# Fitting a minibinder to a hemerythrin-like protein

Our target was a hemerythrin-like domain-containing protein from unclassified Betaproteobacteria, or possibly one domain of it. The site lay mostly along helices, where a hydrophobic patch sat among polar and charged side chains.

Here is the target: MAEFFWTDDLCTGSPLIDEDHRRLIAYVNALFEAMETAGPSDAMREAMSDLVQYTREHFGREEAEMERVRYVASLAHKSEHTNLMRQIVALKEMLESGGKINVPAVEAFLSEWLREHIVRSDSKLAAALERGARAV

And here is the starting binder, 83 residues long: DEEEEEEEEEEIIKKEFEKVKKEIEELMEEAKEDGYPSLARQNYSFLRFIEAASEEGNDKQALRLLKVFLESMKESFEEAKKQ

All structures and outcomes here were predicted by a model, and none has been tested experimentally. Each variant added mutations to the best binder so far, which I'll call the reference.

## The polar rim and the central patch

Let's begin with arginine 41 to tyrosine, glutamate 79 to histidine, alanine 80 to methionine and lysine 82 to threonine. By the score, this variant tied with the reference. It gave up a salt bridge to target Glu116 but also removed a positive charge near target Arg120, effects that may have cancelled. The new methionine rested against the target's Ala76 and Ser79.

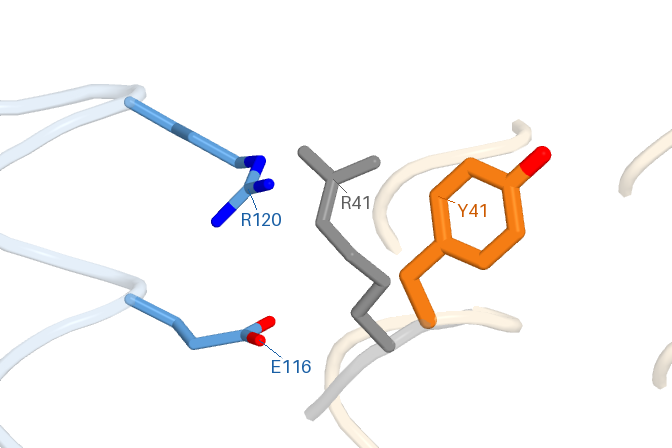
Arginine 41 to tyrosine beside target Glu116 and Arg120, with the old side chain gray, the new one orange and target residues blue. Only one of the repeated predictions is pictured each time, with dashes for its possible hydrogen bonds; only those that persist from model to model count as bonds in the text.

Next came leucine 65 to tyrosine, glutamate 71 to aspartate, serine 76 to leucine and glutamine 83 to glutamate. Predicted binding hardly moved. The new leucine lay against target Ser79, Thr82 and Asn83, which serine had only grazed, while the tyrosine kept target Met94 and traded Ala90 for Glu93.

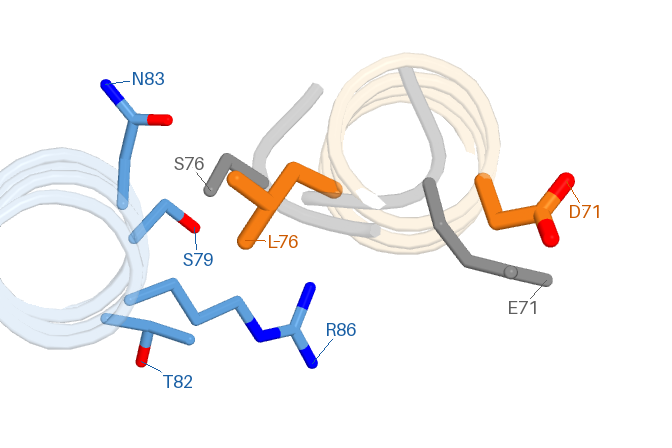
Serine 76 to leucine and glutamate 71 to aspartate, near target Ser79, Thr82, Asn83 and Arg86.

Serine 38 to alanine, phenylalanine 46 to asparagine, serine 76 to leucine and glutamate 79 to glutamine made a variant far less likely to bind, by the model, which could no longer place it reliably. The phenylalanine had covered target Gln87, Ala90 and Phe109. The other three positions had scarcely reached the target, so the lost ring was the natural suspect.

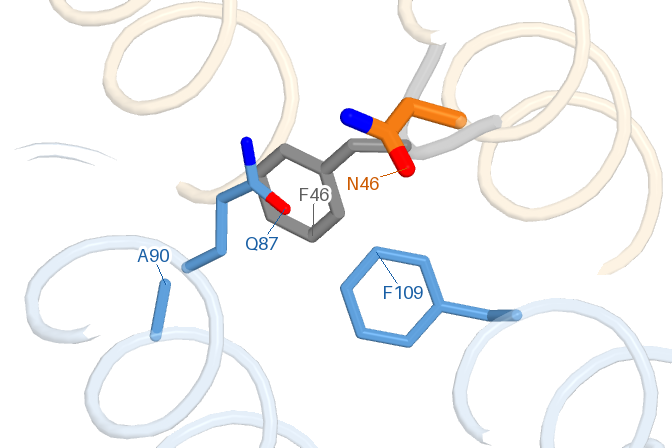
Phenylalanine 46 to asparagine, facing target Gln87, Ala90 and Phe109.

Serine 38 to asparagine, alone, left the score about where it was. Serine had brushed target Glu80, whereas the longer amide hydrogen-bonded to both Glu80 and Ser121. Such bonds compete with water, which may explain why they added so little.

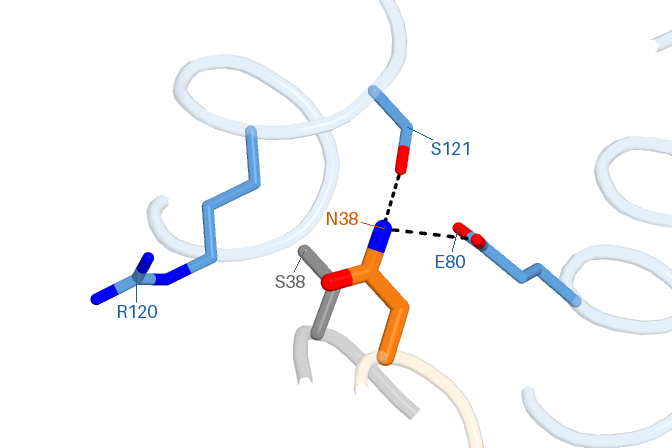
Serine 38 to asparagine, near target Glu80, Arg120 and Ser121.

Now consider asparagine 43 to valine, phenylalanine 49 to leucine, serine 76 to lysine and glutamate 79 to aspartate. The model found binding about as likely as before. The binder shifted, losing hydrogen bonds from position 43 to target Asn83 and Gln87, while the lysine formed salt bridges with target Glu80 and Glu116. Leucine kept all of phenylalanine's hydrophobic partners except target Leu91.

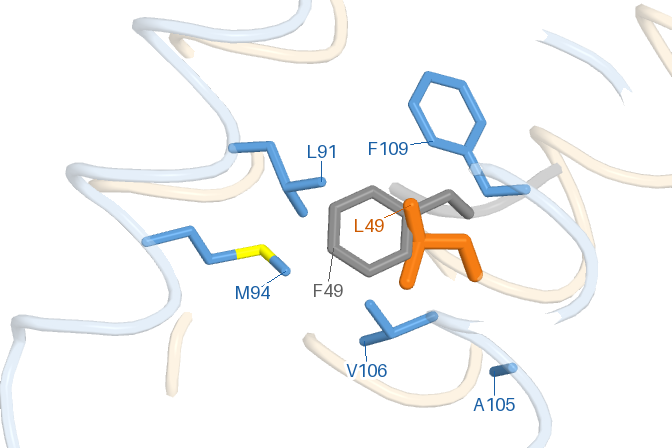
Phenylalanine 49 to leucine, among target Leu91, Met94, Ala105, Val106 and Phe109.

Pairing serine 72 to tyrosine with serine 76 to valine made no clear difference to predicted binding. Tyrosine leaned on target Arg86, as serine had, and valine made firmer contact with target Asn83.

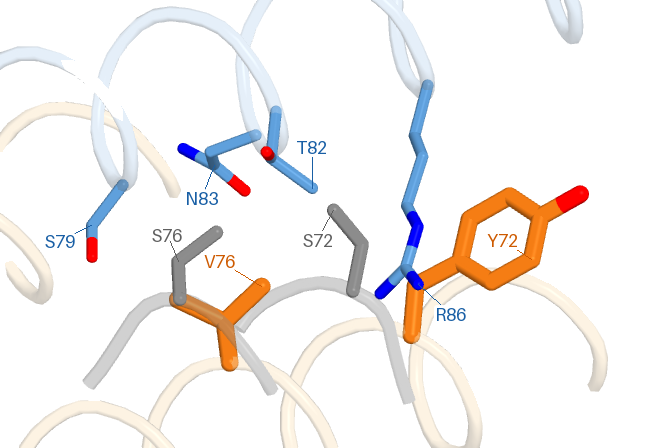
Serine 76 to valine and serine 72 to tyrosine, beside target Ser79, Thr82, Asn83 and Arg86.

Together, leucine 39 to isoleucine, asparagine 43 to tyrosine, alanine 80 to glutamate and glutamine 83 to glutamate were predicted to weaken binding. The leucine had touched target Asn83, and the asparagine had hydrogen-bonded to Asn83 and Gln87. Since a variant with valine at 43 had been tolerated, tyrosine's bulk was a possible cause, but four mutations and an uncertain placement left that open.

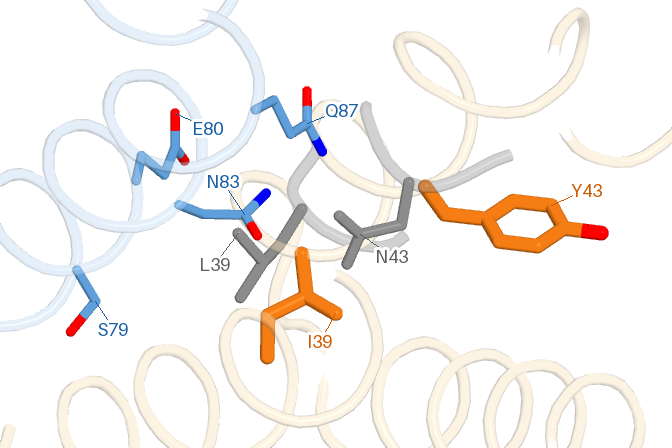
Asparagine 43 to tyrosine and leucine 39 to isoleucine, overlaid on the reference pose near target Ser79, Glu80, Asn83 and Gln87.

What about phenylalanine 46 to leucine by itself? It was far inferior by the score, and the model found no dependable binding arrangement. Leucine is hydrophobic too, so the surface formed by target Gln87, Ala90 and Phe109 apparently needed the ring's size or flat shape.

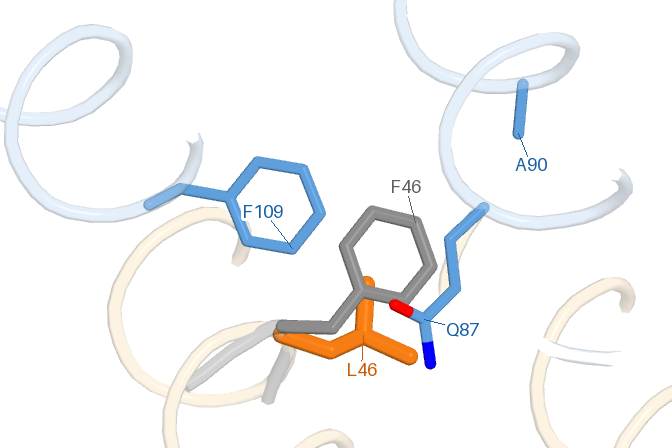
Phenylalanine 46 to leucine, opposite target Gln87, Ala90 and Phe109.

## Along the binder's second and third helices

Serine 38 to asparagine returned with valine 68 to arginine. This variant was superior by the score and replaced the starting design as the reference. The asparagine hydrogen-bonded to target Glu80, and where valine had made no lasting contact, the long arginine formed a salt bridge with target Glu93. Because the asparagine alone had been neutral, the arginine probably made the difference.

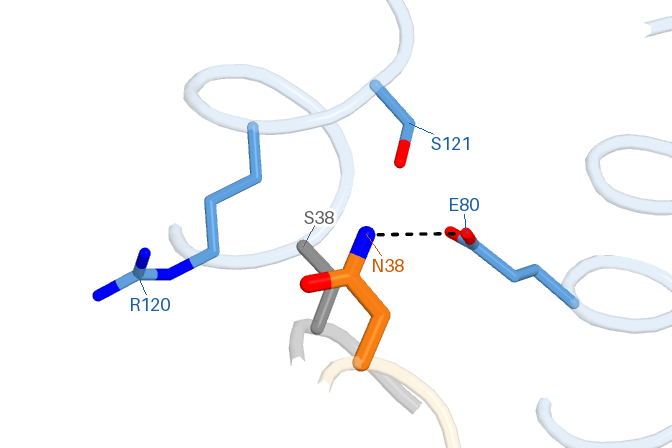
Serine 38 to asparagine, with target Glu80, Arg120 and Ser121.

On that background, asparagine 43 to serine left predicted binding essentially unchanged. The shorter side chain lost the hydrogen bonds to target Asn83 and Gln87, while the backbone of binder Ala80 gained one to target Ser79. Again, the asparagine's bonds seemed dispensable.

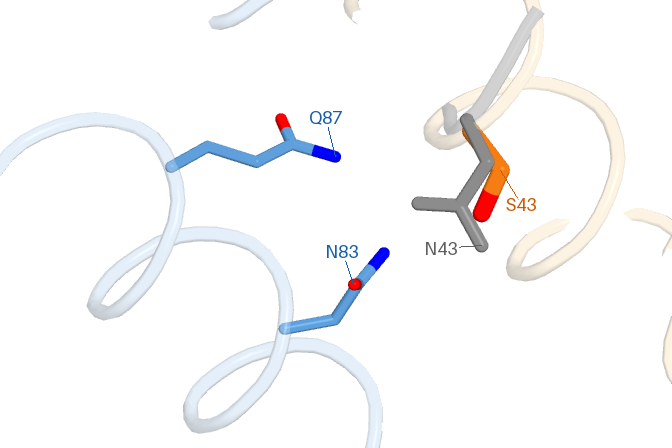
Asparagine 43 to serine, beside target Asn83 and Gln87.

Then came glutamine 42 to glycine, serine 45 to proline, leucine 65 to isoleucine and serine 72 to aspartate. They were predicted to strengthen binding greatly, and all four entered the reference. Glycine surrendered side-chain hydrogen bonds to target Glu80 and Asn83 but kept a backbone bond to Gln87. Proline lost serine's hydrogen bond to target Glu112 and added contact with Phe109. Isoleucine also reached target Glu93, and aspartate set a negative charge against target Arg86.

Elsewhere, binder Glu56 gained a hydrogen bond to target Asn102, and binder Phe69 met target Gln87, though binder Asn38 lost its bond to target Glu80. Perhaps removing the glutamine let the helices settle closer, but no single mutation could be credited.

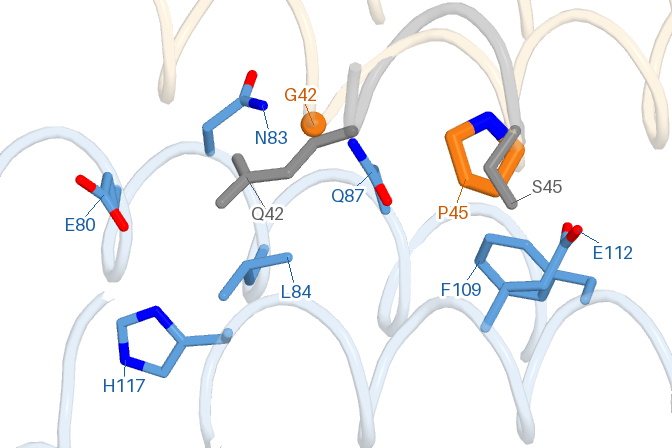
Glutamine 42 to glycine and serine 45 to proline, near target Glu80, Asn83, Gln87, Phe109 and Glu112.

## Around the target's Met94 and Phe109

With leucine 39 to glutamine, phenylalanine 49 to asparagine, alanine 53 to proline and glutamine 61 to phenylalanine, binding became far less likely, by the model. No reliable complex emerged. In the reference, the leucine had touched target Ser79 and Asn83, the phenylalanine had covered the hydrophobic patch, and the glutamine had hydrogen-bonded to target Ser97. Losing these may have hurt, or proline may have distorted the helix at 53, although one was accepted at 45.

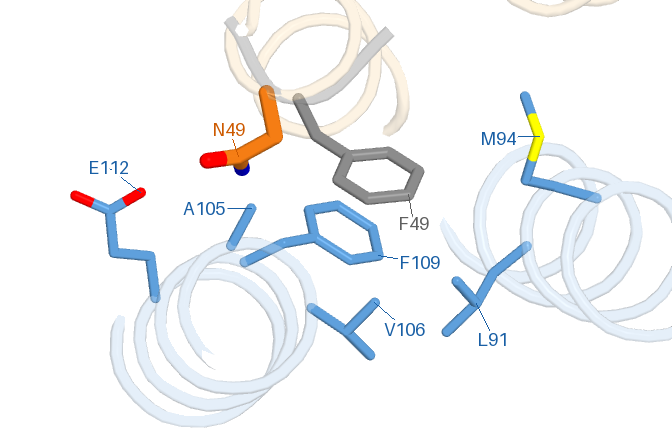
Phenylalanine 49 to asparagine, overlaid on the reference pose among target Leu91, Met94, Ala105, Val106 and Phe109.

Another variant combined asparagine 43 to aspartate, phenylalanine 46 to tryptophan, phenylalanine 49 to histidine and alanine 53 to serine. By the score it was far inferior, and its position on the target was uncertain. Both rings that had met target Phe109 were replaced, one by a larger ring and one by a more polar ring. Being aromatic was perhaps not enough, though the other mutations could have contributed.

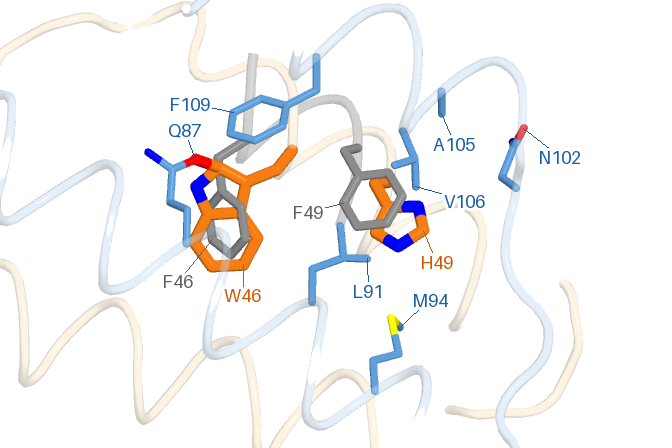
Phenylalanine 49 to histidine and phenylalanine 46 to tryptophan, near target Gln87, Leu91, Met94 and Phe109.

Phenylalanine 46 to asparagine, now on its own, was predicted to weaken binding sharply. The model could not settle on a placement, presumably because a small polar amide could not replace the ring against target Gln87, Ala90 and Phe109. That supported our earlier suspicion.

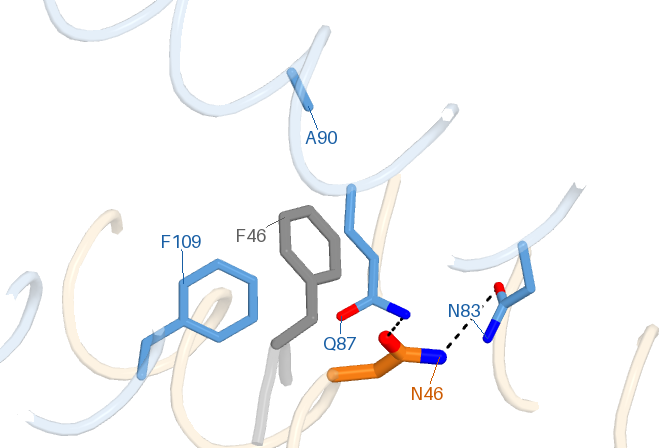
Phenylalanine 46 to asparagine, with target Asn83, Gln87, Ala90 and Phe109.

Now take asparagine 38 to serine, phenylalanine 49 to alanine, glutamine 61 to lysine and arginine 64 to asparagine. This variant scored about level with the reference, which stayed. Of the ring's partners, alanine retained only target Phe109. New interactions may have compensated: the serine hydrogen-bonded to target Asn83 and the backbone of Ala76, and binder Arg41 gained a salt bridge to target Glu80 and backbone bonds to Asn83 and Gln87.

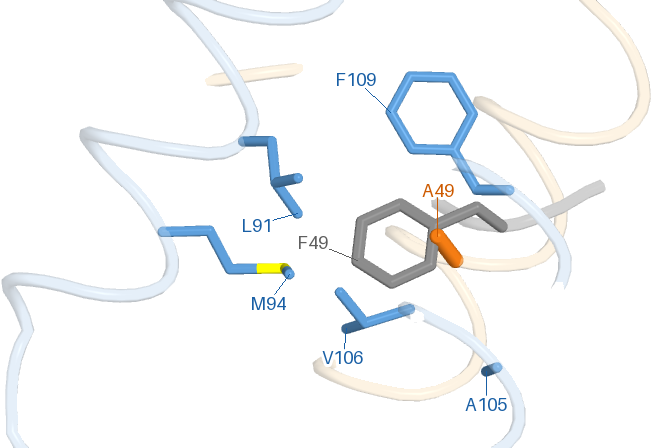
Phenylalanine 49 to alanine, among target Leu91, Met94, Ala105, Val106 and Phe109.

## Beside the target's Thr82 and Arg86

Serine 76 to leucine, alone, made binding more likely, by the model, and was carried forward. Serine's hydrogen bond to target Arg86 gave way to packing against Ser79, Thr82 and Asn83, while the backbone of binder Asp72 picked up a bond to that arginine. Even polar residues offer carbon atoms for a leucine to cover, which may explain the gain. Earlier variants containing this mutation had not improved, so its value probably depended on the accompanying residues.

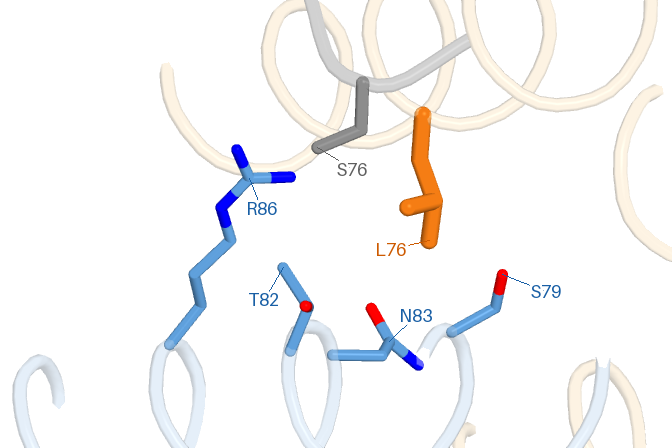
Serine 76 to leucine, against target Ser79, Thr82, Asn83 and Arg86.

## The whole interface

That variant was the best overall, far superior to the start by the score, with a confidently modelled interface. Its new residues were Asn38, Gly42, Pro45, Ile65, Arg68, Asp72 and Leu76.

Here is its sequence: DEEEEEEEEEEIIKKEFEKVKKEIEELMEEAKEDGYPNLARGNYPFLRFIEAASEEGNDKQALRILKRFLEDMKELFEEAKKQ

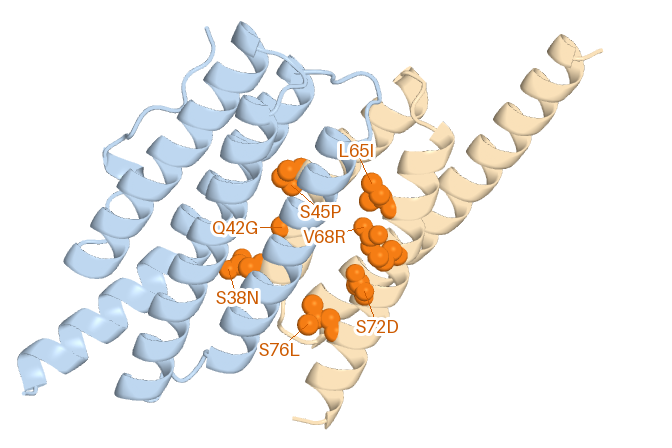
The final complex, with the target pale blue, the binder pale orange and side chains that differ from the start as orange spheres.

So what did this target want? Above all, the predictions favored phenylalanine at binder position 46, against target Gln87, Ala90 and Phe109. Binder Phe49 covered the neighboring hydrophobic patch, although leucine or alanine was tolerated there alongside other mutations. Around that core, they favored arginine at 68 to reach target Glu93, leucine at 76 near target Thr82 and, as a set, binder Gly42, Pro45, Ile65 and Asp72.

Hydrogen bonds from binder positions 38 and 43 seemed to matter little. The predictions argued most clearly against a smaller or polar replacement for binder Phe46. More tentatively, since these came only in combinations, they argued against tryptophan at 46, polar residues at 49, tyrosine at 43 and proline at 53.